Recognition of a bacterial cytoplasmic protein by a nanobody

The target is a bacterial cytoplasmic protein, or possibly one domain of it. Its site centers on an acidic loop, flanked by a helix and strands that present tyrosines. All structures and effects on binding described here come from computational prediction, not from experiment.

Target sequence: MENYVSIVKVENNLSVCFYNSSEKVVAIANKMNEINEDAYMHGYNWEAFFNYYLPKYAPDVLEGMGSDPEAGMYVAYYTLSPETEARAEKLVQVITNLIENEELLYQIIENEGNNISWDN

Starting nanobody sequence: QVQLVESGGGVVQPGRSLRLSCAASGFDFSRNRMGWYRQAPGKQRELVASISRAGLNINYADSVKGRFTISRDNSKNTMYLQMNSLKPEDTAVYYCATLRLYPGGEELVYHWGQGTQVTVSS

Computed backbone of the complex, before any changes:
């Protein structure tokens, strides 16, 4: 089974990389787009989603977090420290929980998707 | 109103170095992937190097890997290309650009600069 989210450390940088090309993530993204036509889930729209989601549902990961998405992946990054490692691990759990419990994603997209500032 | 203004081009001998700069205005530089393209006489414009918003993802053409270094300073809205060990084959007009890279290697350029000439001749 392909691993769709991972932590990458390079020098003093700590990144959470969420790849949107895995079979499971593609299937979820397609369903999100069926629910809301603006939810075409390239990495910039995963960024848009998380900019909405994280302040509401997991605000403790936000301190020191930047984003560096591409079309094929969402990237969140931090300066490496023990505190930011814990935040990165929590963010991995947040992403994993959403993908493994995708019904929550669909409910958010259906009920709140028009509140998200999509990159389209 | 978007402006990408290249500087630092010139005529140099093989083996020498040049540093190109791209000053950006009229858009949010820090939210865009930036790149350097070049076009030699009689050839298609090609991507030389590109760099993600935060500089965490950098791509180089094989022909320049190890010799050229792309960088950016988001506080100055400026991108750079350090070109070392220049060869006659590097002779081209060099363009600053904003772009997105897609899986499979597709590029979509949104804005182009006017270009700066680099000539490498003995």
């Amino acid at each position: 089974m392909e691993n769709y989210v991972s932590i990458v450390k390079v020098e003093n940088n700590l990144s959470v990389c969420f790849y949107n090309s895995s079979e499971k993530v593609v299937a979820i993204a397609n369903k999100m787009n069926e629910i809301n036509e603006d939810a075409y889930m390239h990495g910039y729209n995963w960024e848009a989603f998380f900019n909405y989601y994280l302040p509401k549902y997991a605000p403790d990961v936000l301190e020191g977090m930047g984003s560096d998405p591409e079309a094929g992946m969402y990237v969140a990054y931090y300066t490496l420290s023990p505190e930011t490692e814990a935040r990165a691990e929590k963010l991995v759990q947040v992403i994993t929980n959403l993908i493994e419990n995708e019904e929550l994603l669909y409910q958010i997209i259906e009920n709140e998707g028009n509140n998200i500032s999509w990159d389209n | 109103q978007v402006q990408l203004v290249e500087s630092g081009g010139g005529v140099v001998q093989p083996g020498r170095s040049l540093r190109l700069s791209c000053a950006a205005s009229g858009f949010d530089f820090s939210r865009n992937r930036m790149g350097w393209y070049r076009q030699a006489p009689g050839k298609q414009r090609e991507l030389v190097a590109s760099i993600s918003r935060a500089g965490l993802n950098i791509n180089y053409a094989d022909s320049v890997k190890g010799r050229f270094t792309i960088s950016r300073d988001n506080s100055k809205n400026t991108m750079y290309l350090q070109m070392n060990s220049l060869k006659p084959e590097d002779t081209a007009v060099y363009y600053c650009a904003t772009l997105r890279l897609y899986p499979g290697g597709e590029e979509l350029v949104y804005h182009w600069g006017q270009g700066t000439q680099v000539t490498v001749s003995s």

Numbering is sequential along each chain. In the starting design, which serves as the first lead, the binder's CDR1 residues R31 and R33 form salt bridges with target E47 and E70, respectively. In CDR2, S52, R53, A54 and L56 hydrogen-bond to target D68, and R53 also pairs with E47. In CDR3, R100 meets target Y44 and D119, while Y102 and P103 rest on target A71 and G72. All mutations are in the binder.

The first candidate, N57F with E107D, is predicted to weaken binding. Binder N57 in CDR2 only grazes target D68 and E70, and E107 in CDR3 has no stable partner. The mutant cannot be placed reliably, so its contacts offer no explanation.

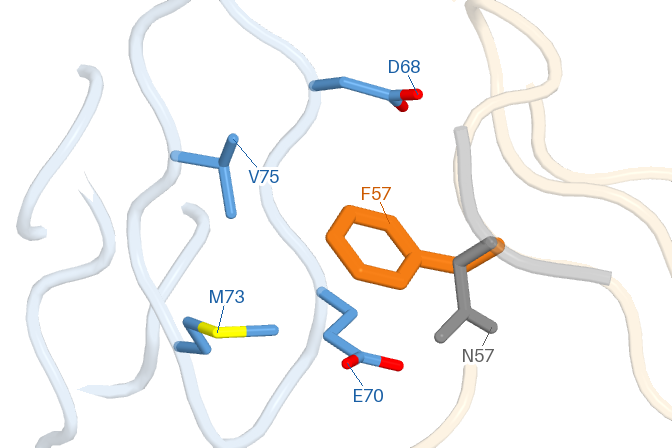
Binder mutation N57F near target D68, E70, M73 and V75, with the old side chain gray, the new one orange and target residues blue. Only one of the repeated predictions is pictured each time, with dashes for its possible hydrogen bonds; the discussion ignores those that don't recur across predictions.

With N57F and Y102T, the modelled complex seems more loosely bound. Y102T removes the ring that lies against target A71, and again no dependable structure emerges. The shared N57F comes under suspicion, since a nonpolar ring may be a poor neighbor for two carboxylates.

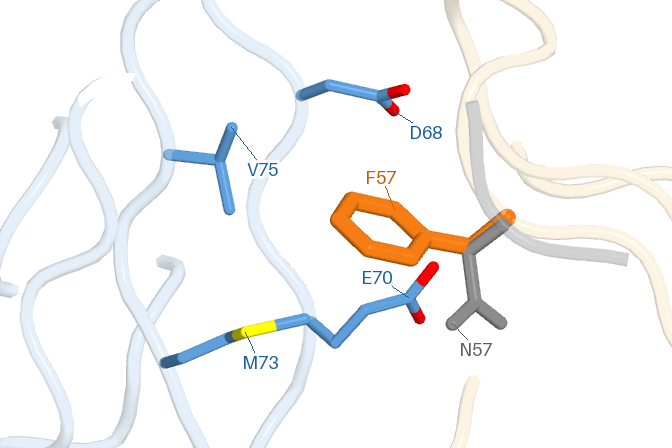
N57F beside target D68, E70, M73 and V75.

The candidate carrying R33K and R53M is expected to engage the target less strongly than the current lead does. These arginines pair with target E70 and E47. Lysine keeps the charge with less reach and methionine discards it, so weaker ion pairing is a plausible cause, although the new geometry is uncertain.

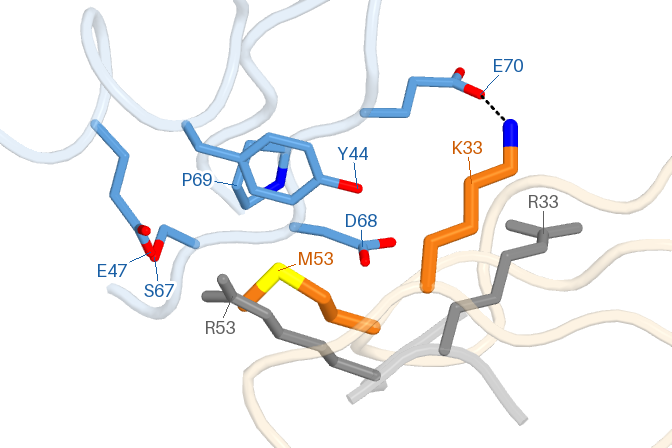
R53M and R33K with target Y44, E47 and the loop from S67 to E70.

Our model suggests that R31K with Y102T has little effect on recognition. The salt bridge to target E47 disappears, and threonine only brushes target A71. Both original contacts look dispensable, unless the mutations offset each other. The starting design remains the current lead.

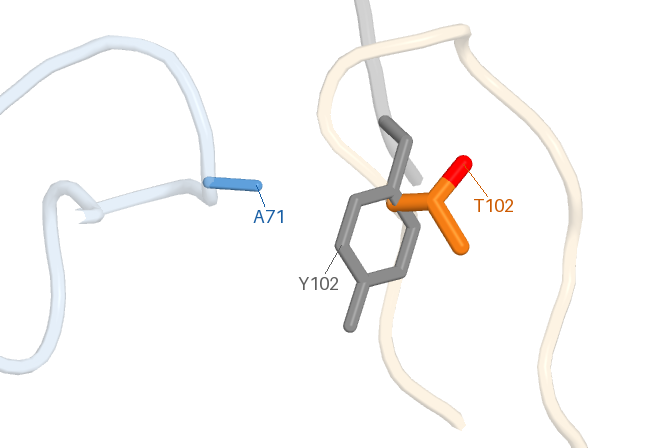
Y102T next to target A71.

Consider N57Y with Y110F. Relative to the current lead, predicted affinity is lowered. Binder Y110 in CDR3 has no lasting contact to lose, and the mutant's placement is unresolved. An aromatic residue at position 57 has now fared poorly alongside three different mutations.

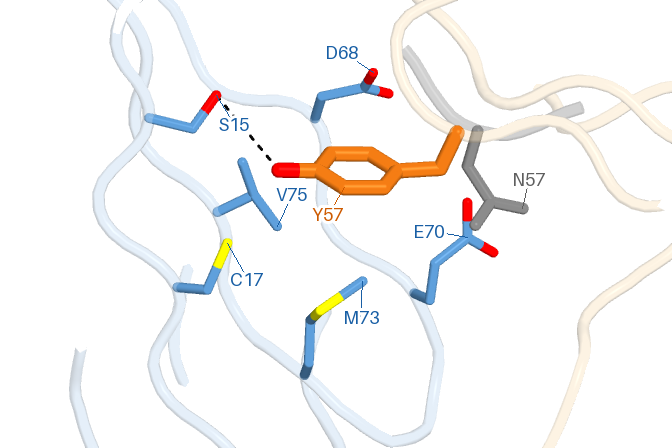
N57Y among target S15, C17, D68, E70, M73 and V75.

Given L101G and E107D, affinity is predicted to increase. Where E107 made no stable contact, binder D107 hydrogen-bonds to target Y44 and the backbone of A71, and packs against both. Position 101 trades a glancing contact with A71 for others with target H42 and Y44. Glycine may give CDR3 the room or flexibility to seat the shorter acid. This candidate becomes the current lead.

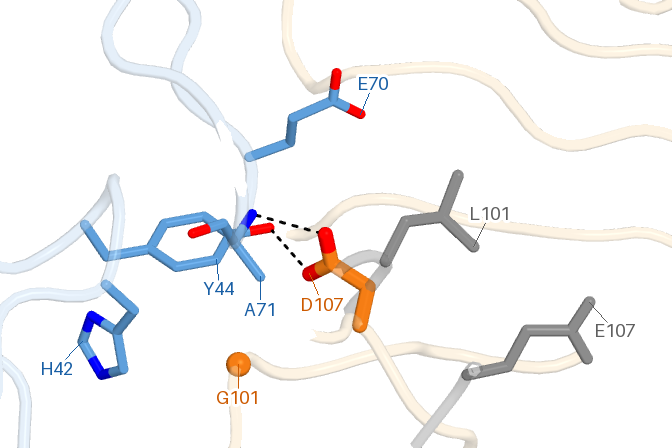
E107D and L101G with target H42, Y44, E70 and A71, the old binder laid onto the new pose.

In the computation, N57F with V109P weakens binding. Here the phenylalanine finds a nonpolar patch, target C17, M73 and V75, while binder position 109 stays unengaged. New packing need not be a net gain: losing the polar asparagine or constraining CDR3 with proline may cost more.

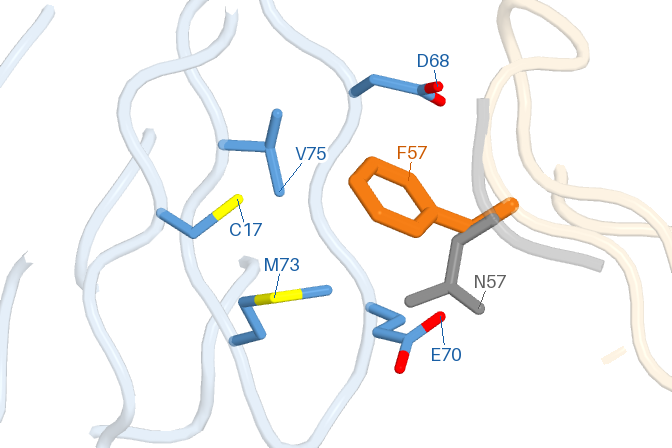
N57F with target C17, D68, E70, M73 and V75.

With R33H and G105V, the predicted complex seems far more loosely bound. Histidine, short and mostly neutral, is unlikely to preserve the salt bridge to target E70. Valine adds bulk where binder G105 skims target A71 and G72. Either could be responsible, and no trustworthy structure distinguishes them.

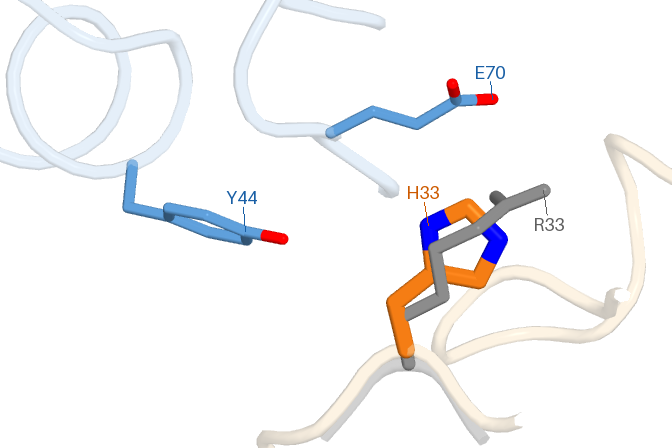
R33H near target Y44 and E70.

The candidate with L56F and G101L is computed to engage the target less strongly than the current lead. Binder F56 keeps leucine's contacts with target D68 and Y77 and adds N13. A few contacts appear elsewhere, but binder D107 loses both hydrogen bonds and its packing against Y44. This supports the idea that G101 helps seat D107, though L56F may share the blame.

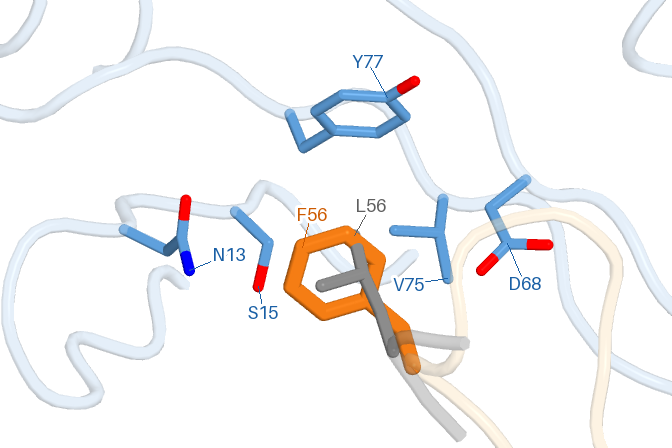
L56F among target N13, S15, D68, V75 and Y77.

Our model suggests that R31K with P103M greatly hinders recognition. In the current lead, binder R31 hardly reaches target E47, whereas P103 now rests on target Y40. The mutant has no reliable binding mode. Because R31K was tolerated earlier, the loss of proline's compact, rigid ring is the likelier cause.

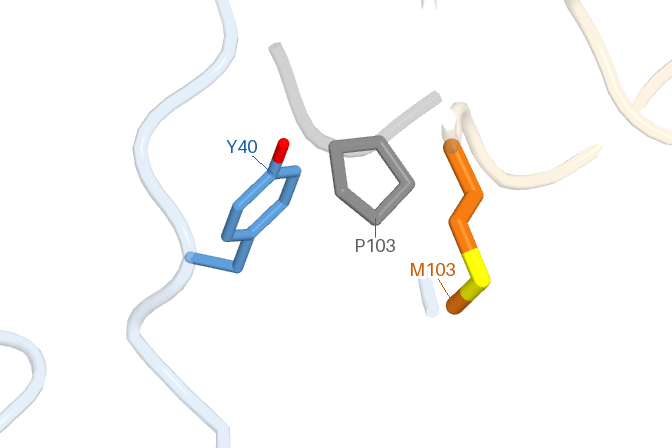
P103M beside target Y40.

Consider L99H with Y102T. Predicted affinity is raised, and both mutations join the current lead. Binder position 99 makes no persistent contact before or after, and position 102 goes from grazing target Y40 and H42 to grazing only H42. The contacts do not explain the gain.

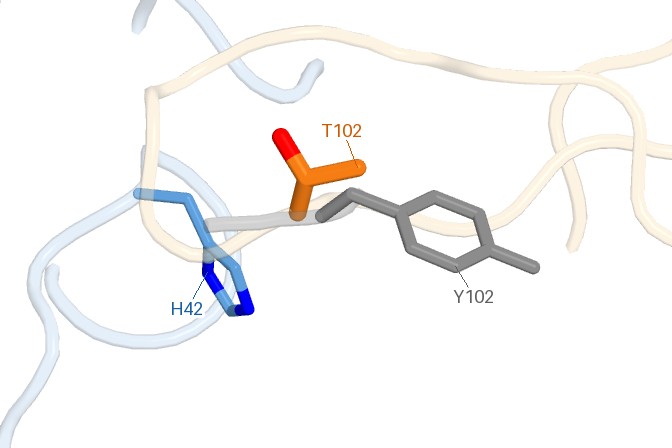
Y102T next to target H42.

Given T102D and G105A, affinity is expected to decrease. Both positions still touch the target only lightly, and binder P103 and G104 even gain backbone hydrogen bonds to target Y40. An extra negative charge facing an acidic protein, or the loss of glycine's flexibility, may outweigh those bonds.

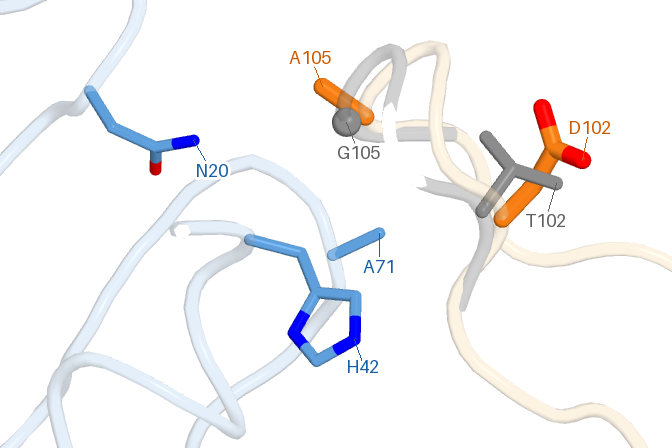
G105A and T102D with target N20, H42 and A71.

L56Y with T102Y is predicted to weaken binding sharply. Binder L56 fits against target N13, D68 and Y77, where tyrosine may be too large, and T102Y undoes part of the previous advance. The mutant complex is too uncertain to separate these effects.

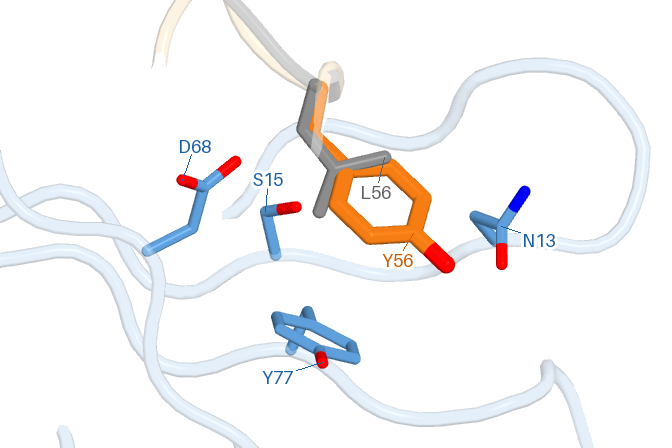
L56Y among target N13, S15, D68 and Y77.

With A54I and P103L, the modelled complex seems much more loosely bound. Binder I54 retains alanine's contacts with target D68 and Y77, while L103 hydrogen-bonds through the backbone to target Y40 and packs against Y40 and M41. Nothing in these contacts accounts for the drop, though larger side chains might strain the loops.

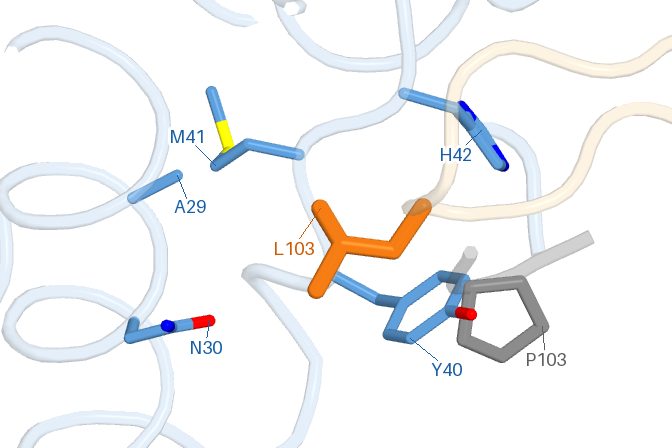
P103L with target A29, N30, Y40, M41 and H42.

The candidate bearing G101L and G105R is expected to engage the target far less strongly than the current lead. Both glycines lie close to target H42 and A71. Large side chains may crowd this approach or distort CDR3, but there is no credible mutant structure to confirm it.

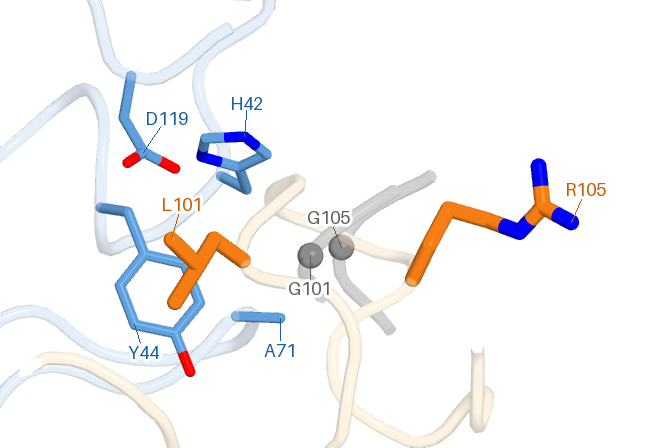
G101L and G105R with target H42, Y44, A71 and D119, the variant laid onto the earlier design's pose.

Our model suggests that R53H with G105I severely hinders recognition. Binder R53 pairs with target E47, hydrogen-bonds through the backbone to D68 and lies against P69. The new contacts cannot be assigned, but histidine probably forfeits the salt bridge, and isoleucine again puts bulk at position 105.

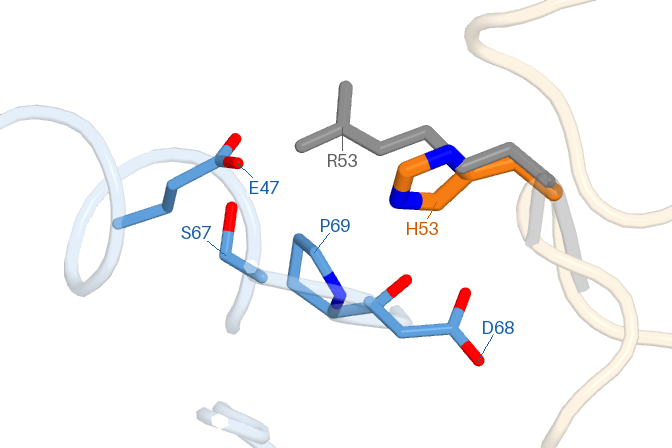
R53H near target E47, S67, D68 and P69.

Consider R31K with L108V. Computed affinity is raised, and this candidate becomes the current lead. Binder R31 had regained its salt bridge to target E47, which lysine gives up, while position 108 has no stable contact in either form. The contacts leave the gain unexplained, but they indicate that this bridge is expendable.

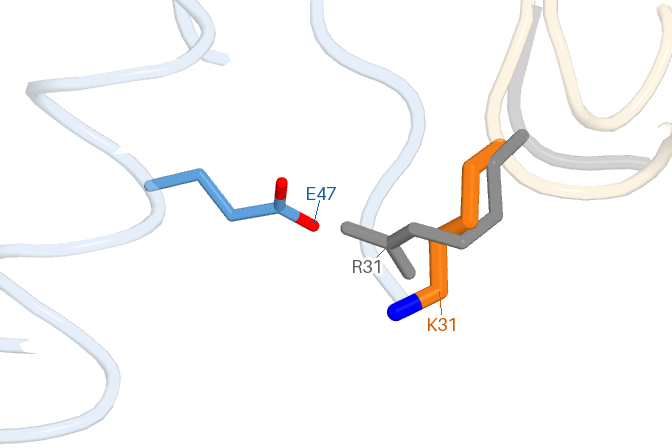
R31K beside target E47.

The best design overall therefore carries R31K, L99H, L101G, Y102T, E107D and L108V. It is predicted to bind far better than the starting nanobody, with moderate confidence in the modelled interface.

Final nanobody sequence: QVQLVESGGGVVQPGRSLRLSCAASGFDFSKNRMGWYRQAPGKQRELVASISRAGLNINYADSVKGRFTISRDNSKNTMYLQMNSLKPEDTAVYYCATHRGTPGGEDVVYHWGQGTQVTVSS

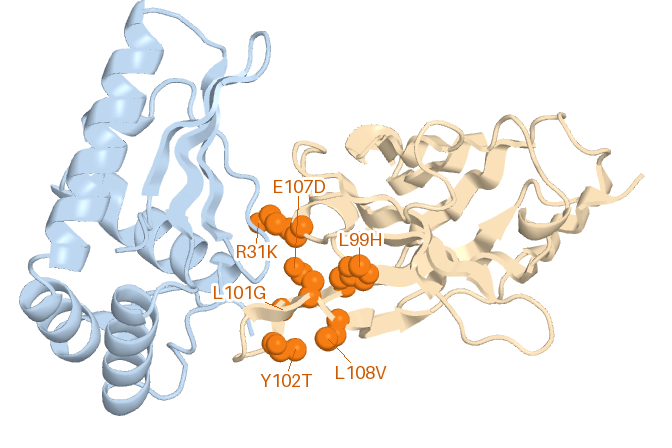
The final complex, with the target pale blue, the binder pale orange and side chains that differ from the start as orange spheres.

The predictions favor a binder that surrounds target D68 with hydrogen bonds, from S52 and the backbone at positions 53, 54 and 56, and that offers arginines at 33 and 53 to target E70 and E47. Modest nonpolar side chains, A54 and L56, suit target Y77. In CDR3 they favor proline at 103 against target Y40, glycines at 101 and 105, and aspartate at 107, which bonds to target Y44 and A71 despite the like charge of nearby E70. Binder K31, H99, T102 and V108 accompany gains without clear roles at the interface.

The predictions disfavor aromatic rings at binder positions 56 and 57, larger side chains at 54, 101, 103 and 105, an acid at 102, and replacement of R33 or R53. Since every candidate changes two residues, each preference is an inference. Together they point to compact loops with well-placed polar groups, rather than bulkier ones that simply touch more of the target.